Scientist: Which surface of the target does this minibinder cover?

Colleague: A mostly helical patch of small and hydrophobic side chains, bordered by charged ones, on Leucine rich repeat containing 74B from Percomorphaceae. The sequence may be just one domain of it.

Scientist: Here is the target: HSNNRIPPEGVIRLAVGLRANKTIKSLNVGRNPIQNAGCYGLLKSISDNKDSAVELLDLSDIFVNQDFEDLLESMRDTFPALVVKRGRKFAAFCRVKSDKTS

And the 65-residue starting binder: SEYLFYKFLAQLLEKIMHVKNKDEMIRVVREKAAENFSHASPEEYRRIRERFRRLASEFFDILHN

Modelled complex:
Amino acid sequence: HSNNRIPPEGVIRLAVGLRANKTIKSLNVGRNPIQNAGCYGLLKSISDNKDSAVELLDLSDIFVNQDFEDLLESMRDTFPALVVKRGRKFAAFCRVKSDKTS
Amino acid sequence: SEYLFYKFLAQLLEKIMHVKNKDEMIRVVREKAAENFSHASPEEYRRIRERFRRLASEFFDILHN
């Protein structure tokens, strides 16, 4: 399931749905104007759903914080197939000298 | 406008990440609505505040499930 123009309100609705969804395998919201809270909400909903089929959560180019990373680490044993893409490209830009975030 | 509502909703959700209970969530919702929509009519302000409260409550429930 992939949505290209989800407003922040829609992200909340999606997170609520993910708590019980058993069929979505891939979710791409990286092109949407969501922030860390929305990303965390999505991940938390997957984390609380033992029957989740999600294998890819694509949050490319979105900065997430340490609370998000901690939650993801806690999910490793329960969701071993889950891949989460997130804003690691800023580190690559720093090596190429495109100043970002600091 | 709806654009501004979404912008401020995103900011509201970041604050909700750190509240401890529903009373605190309600206080943060009221504060955010007052900060950003103080120029709205009393009726519009109440509608916006309630919309924020509903969305914040759903988000809070996700965080504390």
């Amino acid at each position: 399931h992939s949505n290209n123009r989800i407003p922040p309100e829609g992200v909340i609705r999606l997170a609520v749905g993910l708590r019980a969804n058993k069929t979505i395998k891939s979710l791409n919201v990286g092109r949407n104007p969501i922030q860390n809270a929305g990303c965390y909400g999505l991940l938390k909903s997957i984390s609380d759903n033992k029957d989740s089929a999600v294998e890819l959560l694509d949050l490319s180019d979105i900065f997430v914080n340490q609370d998000f990373e901690d939650l993801l680490e806690s999910m490793r044993d329960t969701f071993p197939a889950l891949v989460v893409k997130r804003g690691r490209k800023f580190a690559a830009f720093c090596r190429v000298k495109s100043d970002k975030t600091s | 406008s709806e654009y501004l509502f979404y912008k401020f909703l995103a900011q509201l959700l970041e604050k909700i990440m750190h509240v401890k209970n529903k009373d605190e969530m309600i206080r943060v919702v009221r504060e955010k609505a007052a900060e950003n929509f103080s120029h709205a009519s009393p009726e519009e302000y109440r509608r916006i505040r309630e919309r924020f409260r509903r969305l914040a409550s759903e988000f809070f429930d996700i965080l504390h499930n």

Colleague: Every structure here, and every verdict on whether binding rises, falls or holds, is computed rather than measured.

Scientist: The binder's terminal loop residue, N65, rests against target R19. What does N65H do?

Colleague: Predicted binding is about the same, so the starting design stays the running best. Histidine lies against target D48 instead, apparently an even trade.

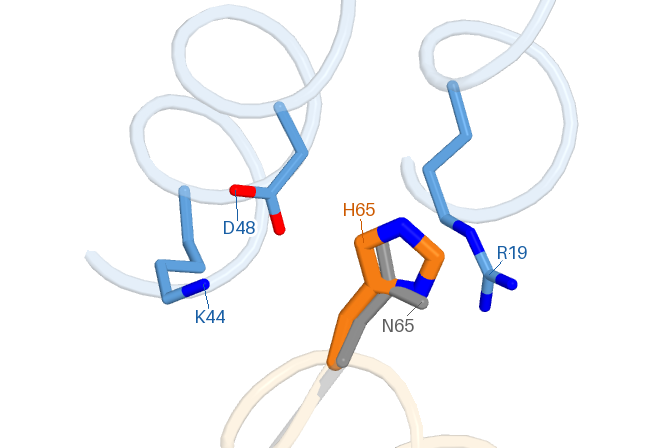
N65H near target R19, K44 and D48, with the old side chain gray, the new one orange and target residues blue. These views use one predicted model apiece and draw its polar contacts as dashes; the discussion ignores those that don't recur across predictions.

Scientist: In binder helix 1, L13 contacts target I12. What about L13M?

Colleague: This mutant is predicted to bind better and becomes the running best. Methionine keeps I12 and reaches target A37, while binder L9 and F59 also settle against I12. Its longer, flexible chain probably fits this hydrophobic patch more closely.

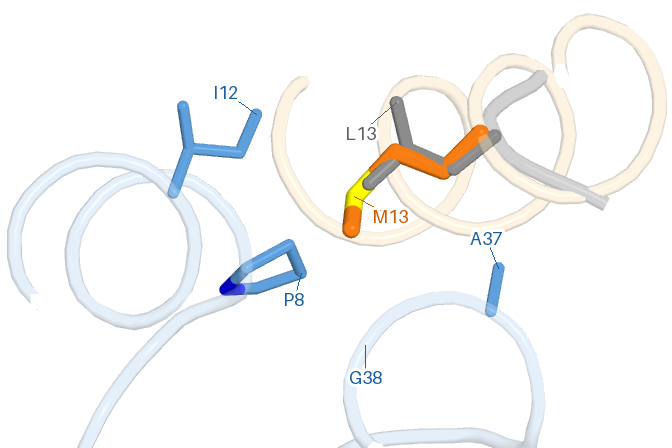
L13M with target P8, I12, A37 and G38.

Scientist: And L63I, where binder helix 3 leans on target Y40?

Colleague: It makes little difference in silico and is not kept. Isoleucine still meets Y40, which seems sufficient, although binder E58 loses its salt bridge to target R13.

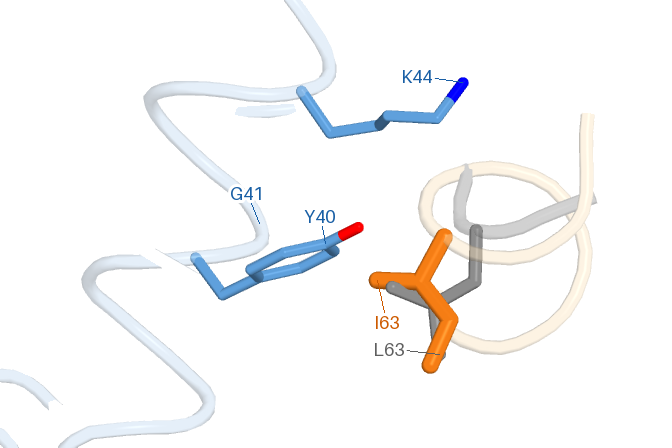
L63I with target Y40, G41 and K44.

Scientist: Its neighbor I62 sits among target A15, V16, G41 and K44. How does I62Q fare?

Colleague: It is predicted to bind far worse. Glutamine hydrogen-bonds to target S45 and the G41 backbone but loses V16 and K44, and binder N65 leaves target R19. Those bonds probably cannot repay the cost of burying a polar amide.

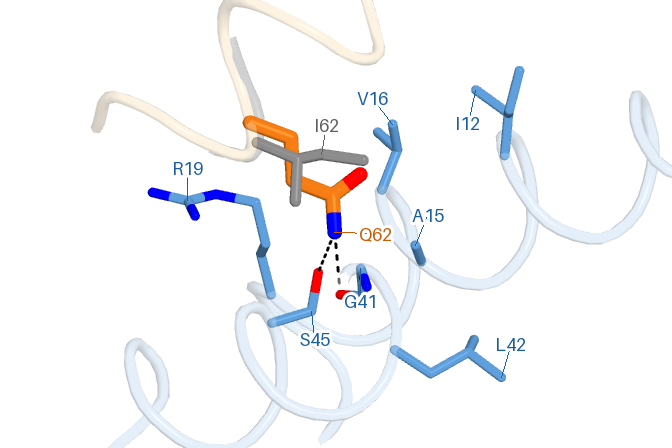
I62Q with target A15, V16, G41 and S45.

Scientist: Binder R51, in helix 3, forms a salt bridge with target E9. What happens with R51P?

Colleague: The replacement is predicted to destabilize the complex. Proline makes no lasting target contact, and the bridge from binder E58 to target R13 also goes. Lost charge pairing and proline's disruption of the helix could both contribute.

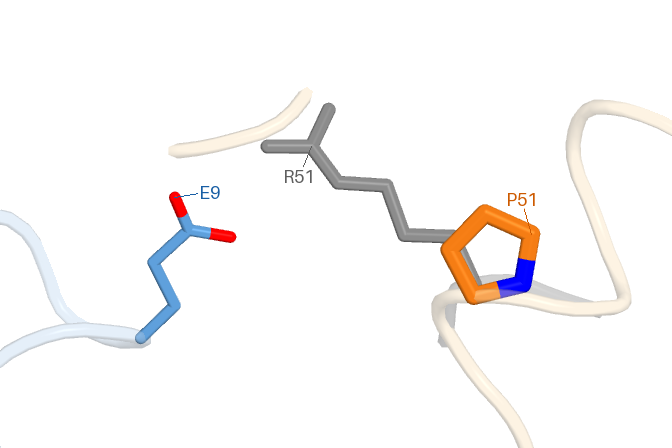
R51P with target E9.

Scientist: Binder A10, in helix 1, grazes target P8 and Q35, while L63 meets target Y40. What about A10W+L63W?

Colleague: That pair underperforms badly in silico. No reliable bound arrangement emerges, so there are no contacts to interpret. Tryptophan may be too bulky, but neither replacement can be singled out.

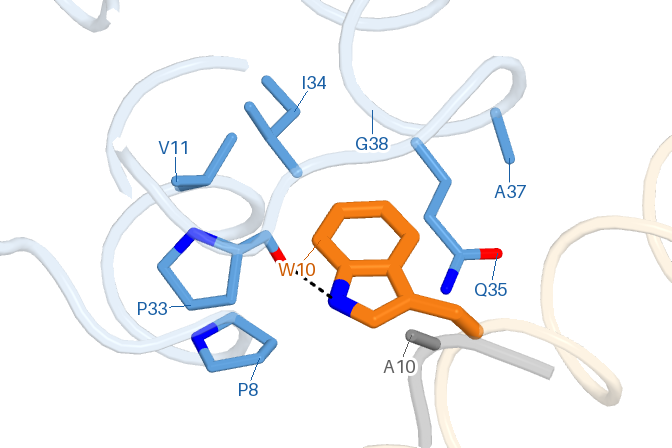
A10W with target P8, P33, Q35 and A37.

Scientist: M17, in binder helix 1, lies against target A37 and Y40. Does M17L matter?

Colleague: Predicted binding holds level, and methionine stays. Leucine touches the same residues, so either hydrophobic chain seems adequate.

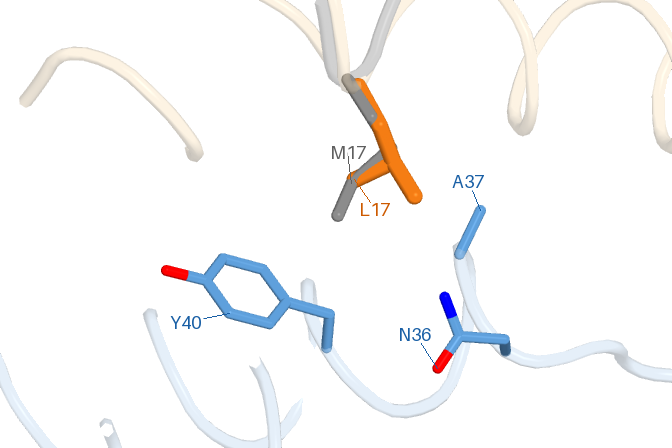
M17L with target N36, A37 and Y40.

Scientist: Earlier in that helix, Y6 covers target P7 and P8. What does Y6D do?

Colleague: It outperforms the running best in silico and is carried forward. Aspartate touches only P8, while binder E58 loses its bridge to target R13 and N65 leaves target R19. These contacts don't explain the gain.

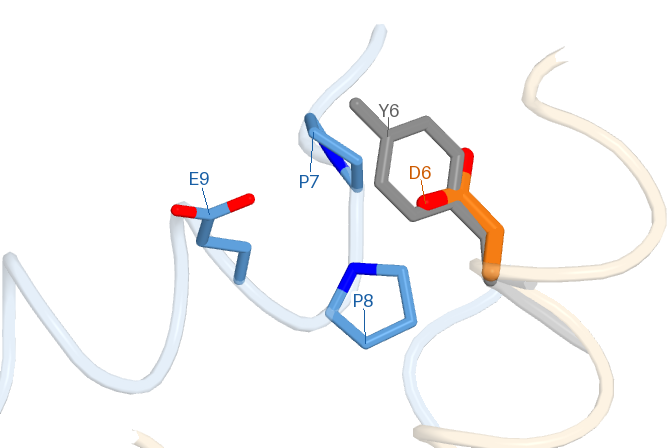
Y6D with target P7, P8 and E9.

Scientist: In binder helix 3, R51 pairs with target E9, and F59 contacts target I12 and A37. How about R51N+F59I?

Colleague: This mutant is predicted to bind far worse. Both new side chains only skim their partners, though binder E58 now meets target V16. Losing the salt bridge and the aromatic packing probably hurts, in unknown proportions.

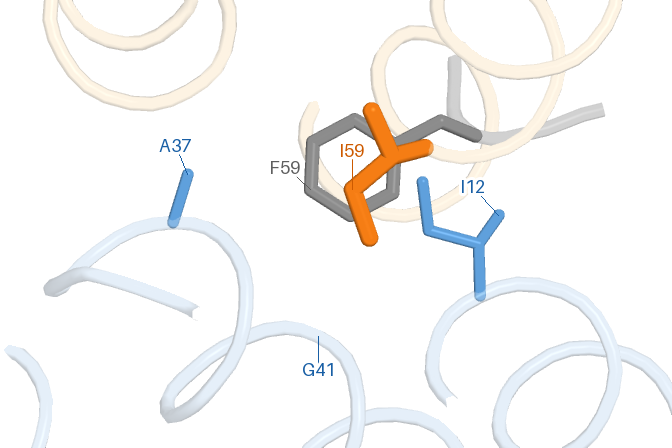
F59I with target I12, A37 and G41.

Scientist: D61, in the same helix, only brushes target R19. And D61I?

Colleague: There is no real change in predicted binding, so aspartate stays. Isoleucine hardly reaches R19 either, suggesting a peripheral position.

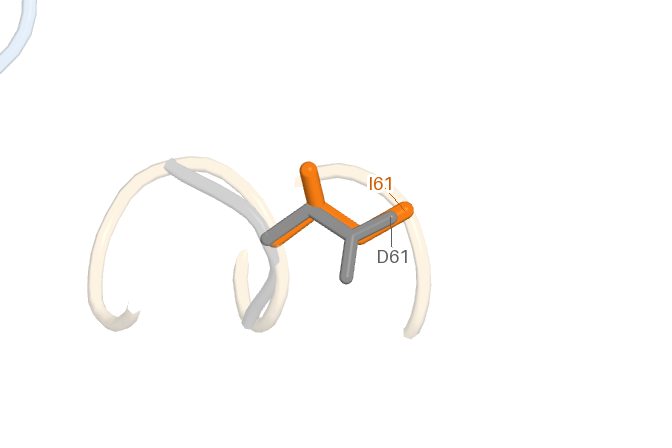
D61I, with no target residue close enough to draw.

Scientist: Binder I62 still contacts target A15, V16, G41 and K44. What does I62Q do in the current running best?

Colleague: Again it is predicted to destabilize the complex severely. Glutamine hydrogen-bonds to target S45 and the G41 backbone, and through its own backbone to R19, but loses K44. Binder E2 and D6 gain salt bridges to target R5, while helix 1 gives up contacts at target P8, E9 and I12. Polar links seem a poor substitute for that packing.

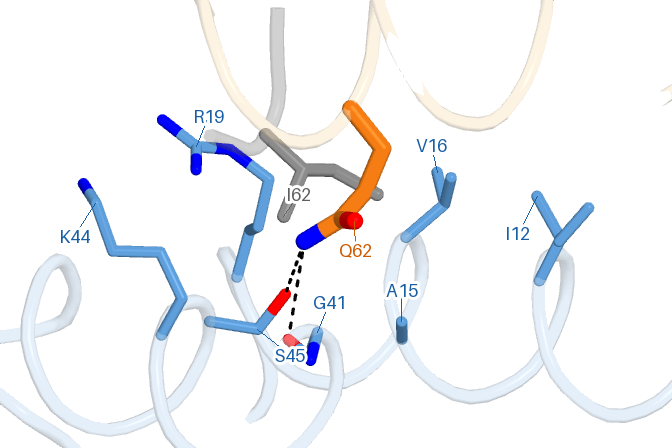
I62Q with target A15, V16, R19, G41, K44 and S45.

Scientist: V29, in binder helix 2, has no lasting target contact, and E58 in helix 3 now grazes target I12 and V16. What about V29T+E58L?

Colleague: The pair is predicted to stabilize the complex and becomes the running best. T29 remains off the interface, while L58 nestles against I12 and V16. Binder N65 regains target R19, and L55 loses target I12. Leucine's match to that hydrophobic surface is a plausible cause, but no mutant separates the replacements.

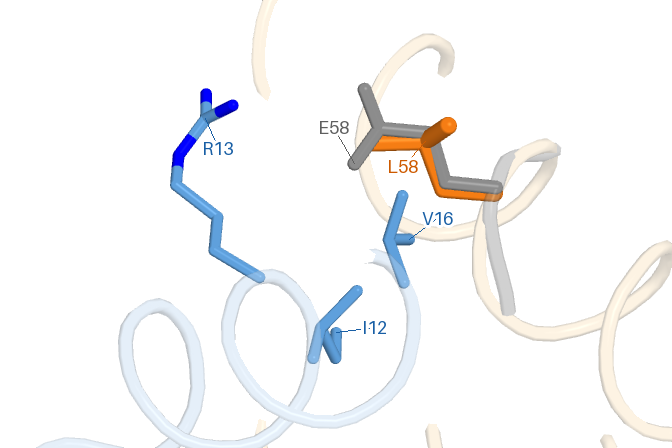
E58L with target I12, R13 and V16.

Scientist: Binder M13 spans target I12 and A37, and L55, in helix 3, touches target E9. How does M13Y+L55Q do?

Colleague: It underperforms in silico. Q55 keeps E9, while Y13 holds I12 but trades A37 for target P8. Binder L9 and L58 lose I12, F5 meets E9, and D6 comes near that same negative charge. The ring may disturb the packing, though glutamine could share the blame.

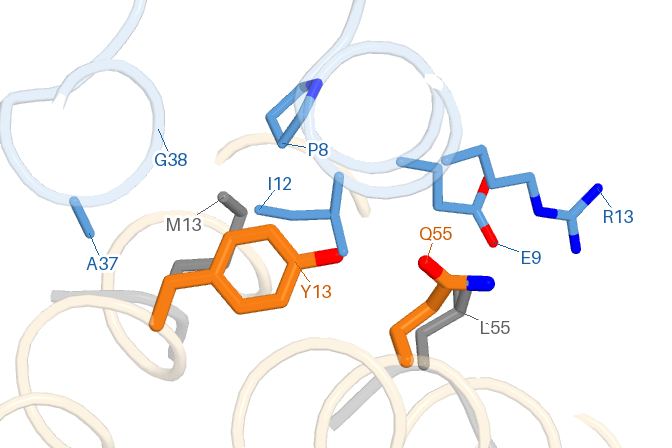
M13Y+L55Q with target P8, E9, I12 and A37.

Scientist: With binder L58 lying on target I12 and V16, what about L58I?

Colleague: The two are comparable in silico, and leucine stays. Isoleucine keeps only I12, and binder I62 loses target K44. Hydrophobic cover of I12 may be enough here.

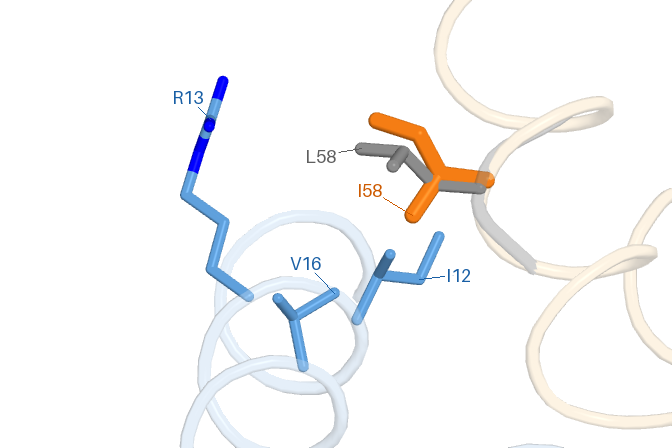
L58I with target I12, R13 and V16.

Scientist: E14, in binder helix 1, hydrogen-bonds to the backbone of target N36 and A37 and rests on A37. Binder F59 contacts target I12 and A37. What comes of E14F+F59V?

Colleague: The mutant is predicted to bind far worse. F14 has no stable target contact, and V59 retains only I12. Phenylalanine's side chain cannot make those hydrogen bonds, and valine is probably too short to reach A37. Either loss could matter.

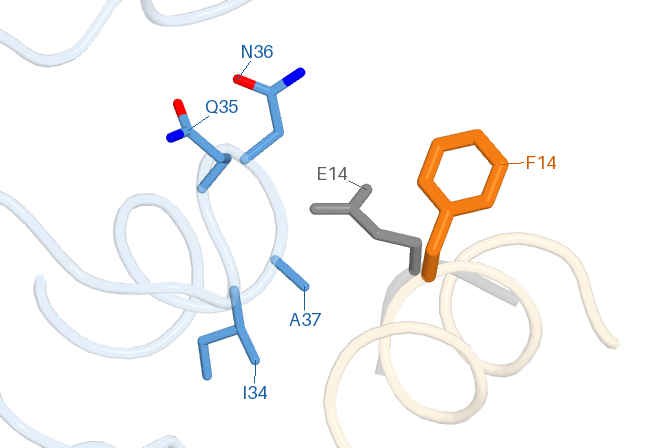
E14F with target I34, Q35, N36 and A37.

Scientist: Binder A10 now rests on target P8. And A10V?

Colleague: Predicted binding is essentially unchanged, so alanine remains. Valine adds target Q35, and binder L55 regains target I12. There seems to be room for a little more bulk, but no clear reward.

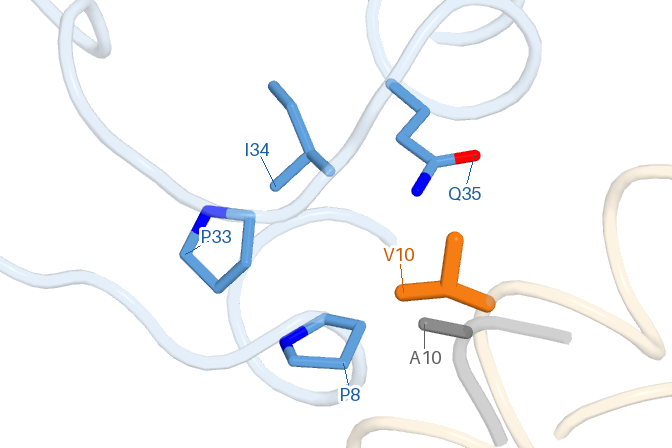
A10V with target P8, P33, I34 and Q35.

Scientist: Binder L63 still leans on target Y40. How does L63I fare in this background?

Colleague: Once more it ties in silico and is not adopted. Isoleucine preserves the Y40 contact, presumably doing the same hydrophobic job.

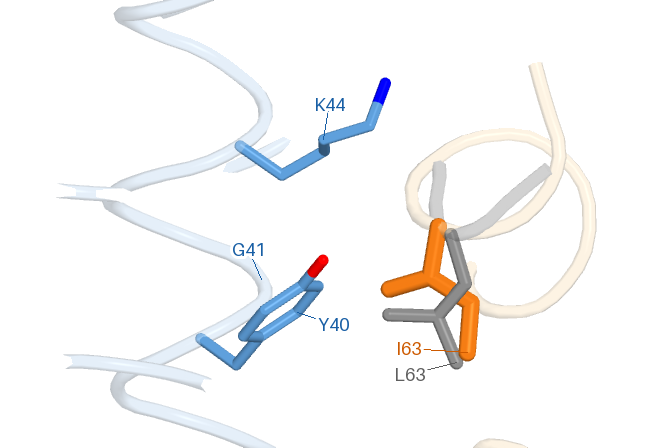
L63I beside target Y40, G41 and K44.

Scientist: And L63P, at that same contact with Y40?

Colleague: It underperforms by a wide margin in silico, with no dependable bound structure. Since isoleucine is tolerated, the likely trouble is proline distorting the end of helix 3.

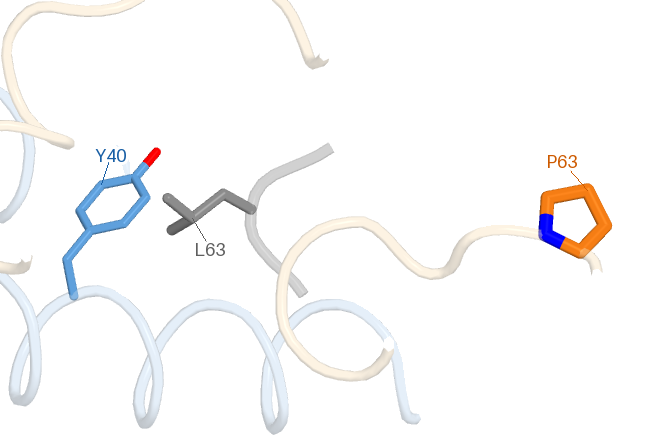
L63P laid onto the earlier design's pose, with target Y40.

Scientist: Binder D61 still only skims target R19. What does D61E do?

Colleague: It is predicted to bind about as well and is not kept. Glutamate also just brushes R19, and binder N65 loses its contact there. As with isoleucine, the side chain seems too remote to matter much.

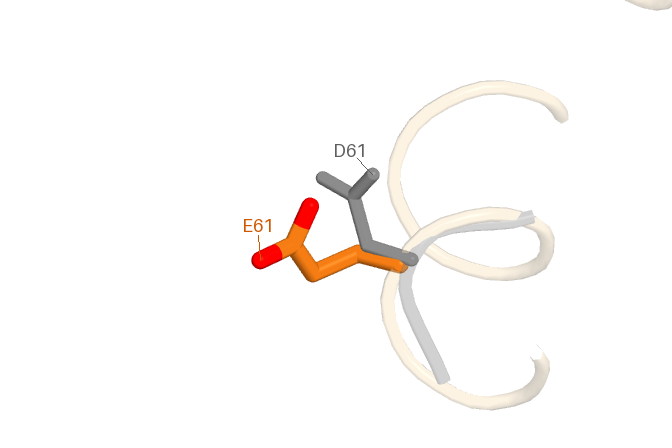
D61E, with no target residue near enough to show.

Scientist: Which design comes out best overall?

Colleague: The one carrying Y6D+L13M+V29T+E58L, which is predicted to bind far better than the start and has a confidently modelled interface.

Its sequence is: SEYLFDKFLAQLMEKIMHVKNKDEMIRVTREKAAENFSHASPEEYRRIRERFRRLASLFFDILHN

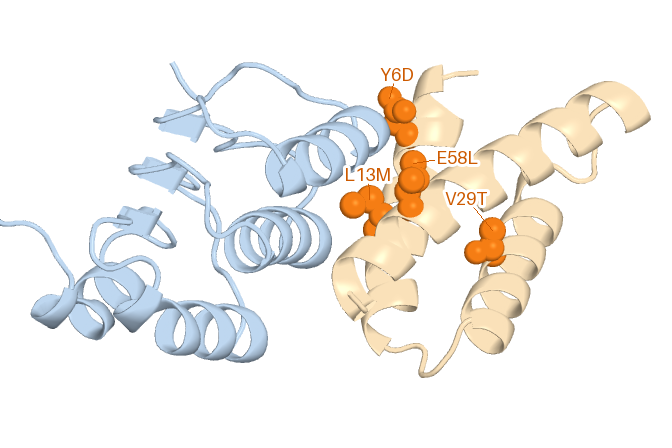
The final complex, with the target pale blue, the binder pale orange and side chains that differ from the start as orange spheres.

Scientist: So what does this target want from a binder?

Colleague: The predictions favor a hydrophobic face built from binder helices 1 and 3. Flexible M13 and aromatic F59 cover target I12 and A37, with binder L9 alongside. Position 58 suits leucine or isoleucine against target I12, and I62 fills the site around target A15, V16 and G41. Target Y40 accepts methionine or leucine at binder position 17, and leucine or isoleucine at 63.

Around that face, they favor keeping binder E14 on the backbone of target N36 and A37, and R51 paired with target E9. The evidence for E14, F59 and the move to L58 comes from paired replacements. Aspartate is preferred to tyrosine at binder position 6 for unclear reasons, while 61 and 65 tolerate the changes tried.

They disfavor glutamine at 62 despite its added hydrogen bonds, and proline in helix 3. They also count against the pairs that put tryptophans at 10 and 63, combine tyrosine at 13 with glutamine at 55, or shrink F59 while removing a polar anchor.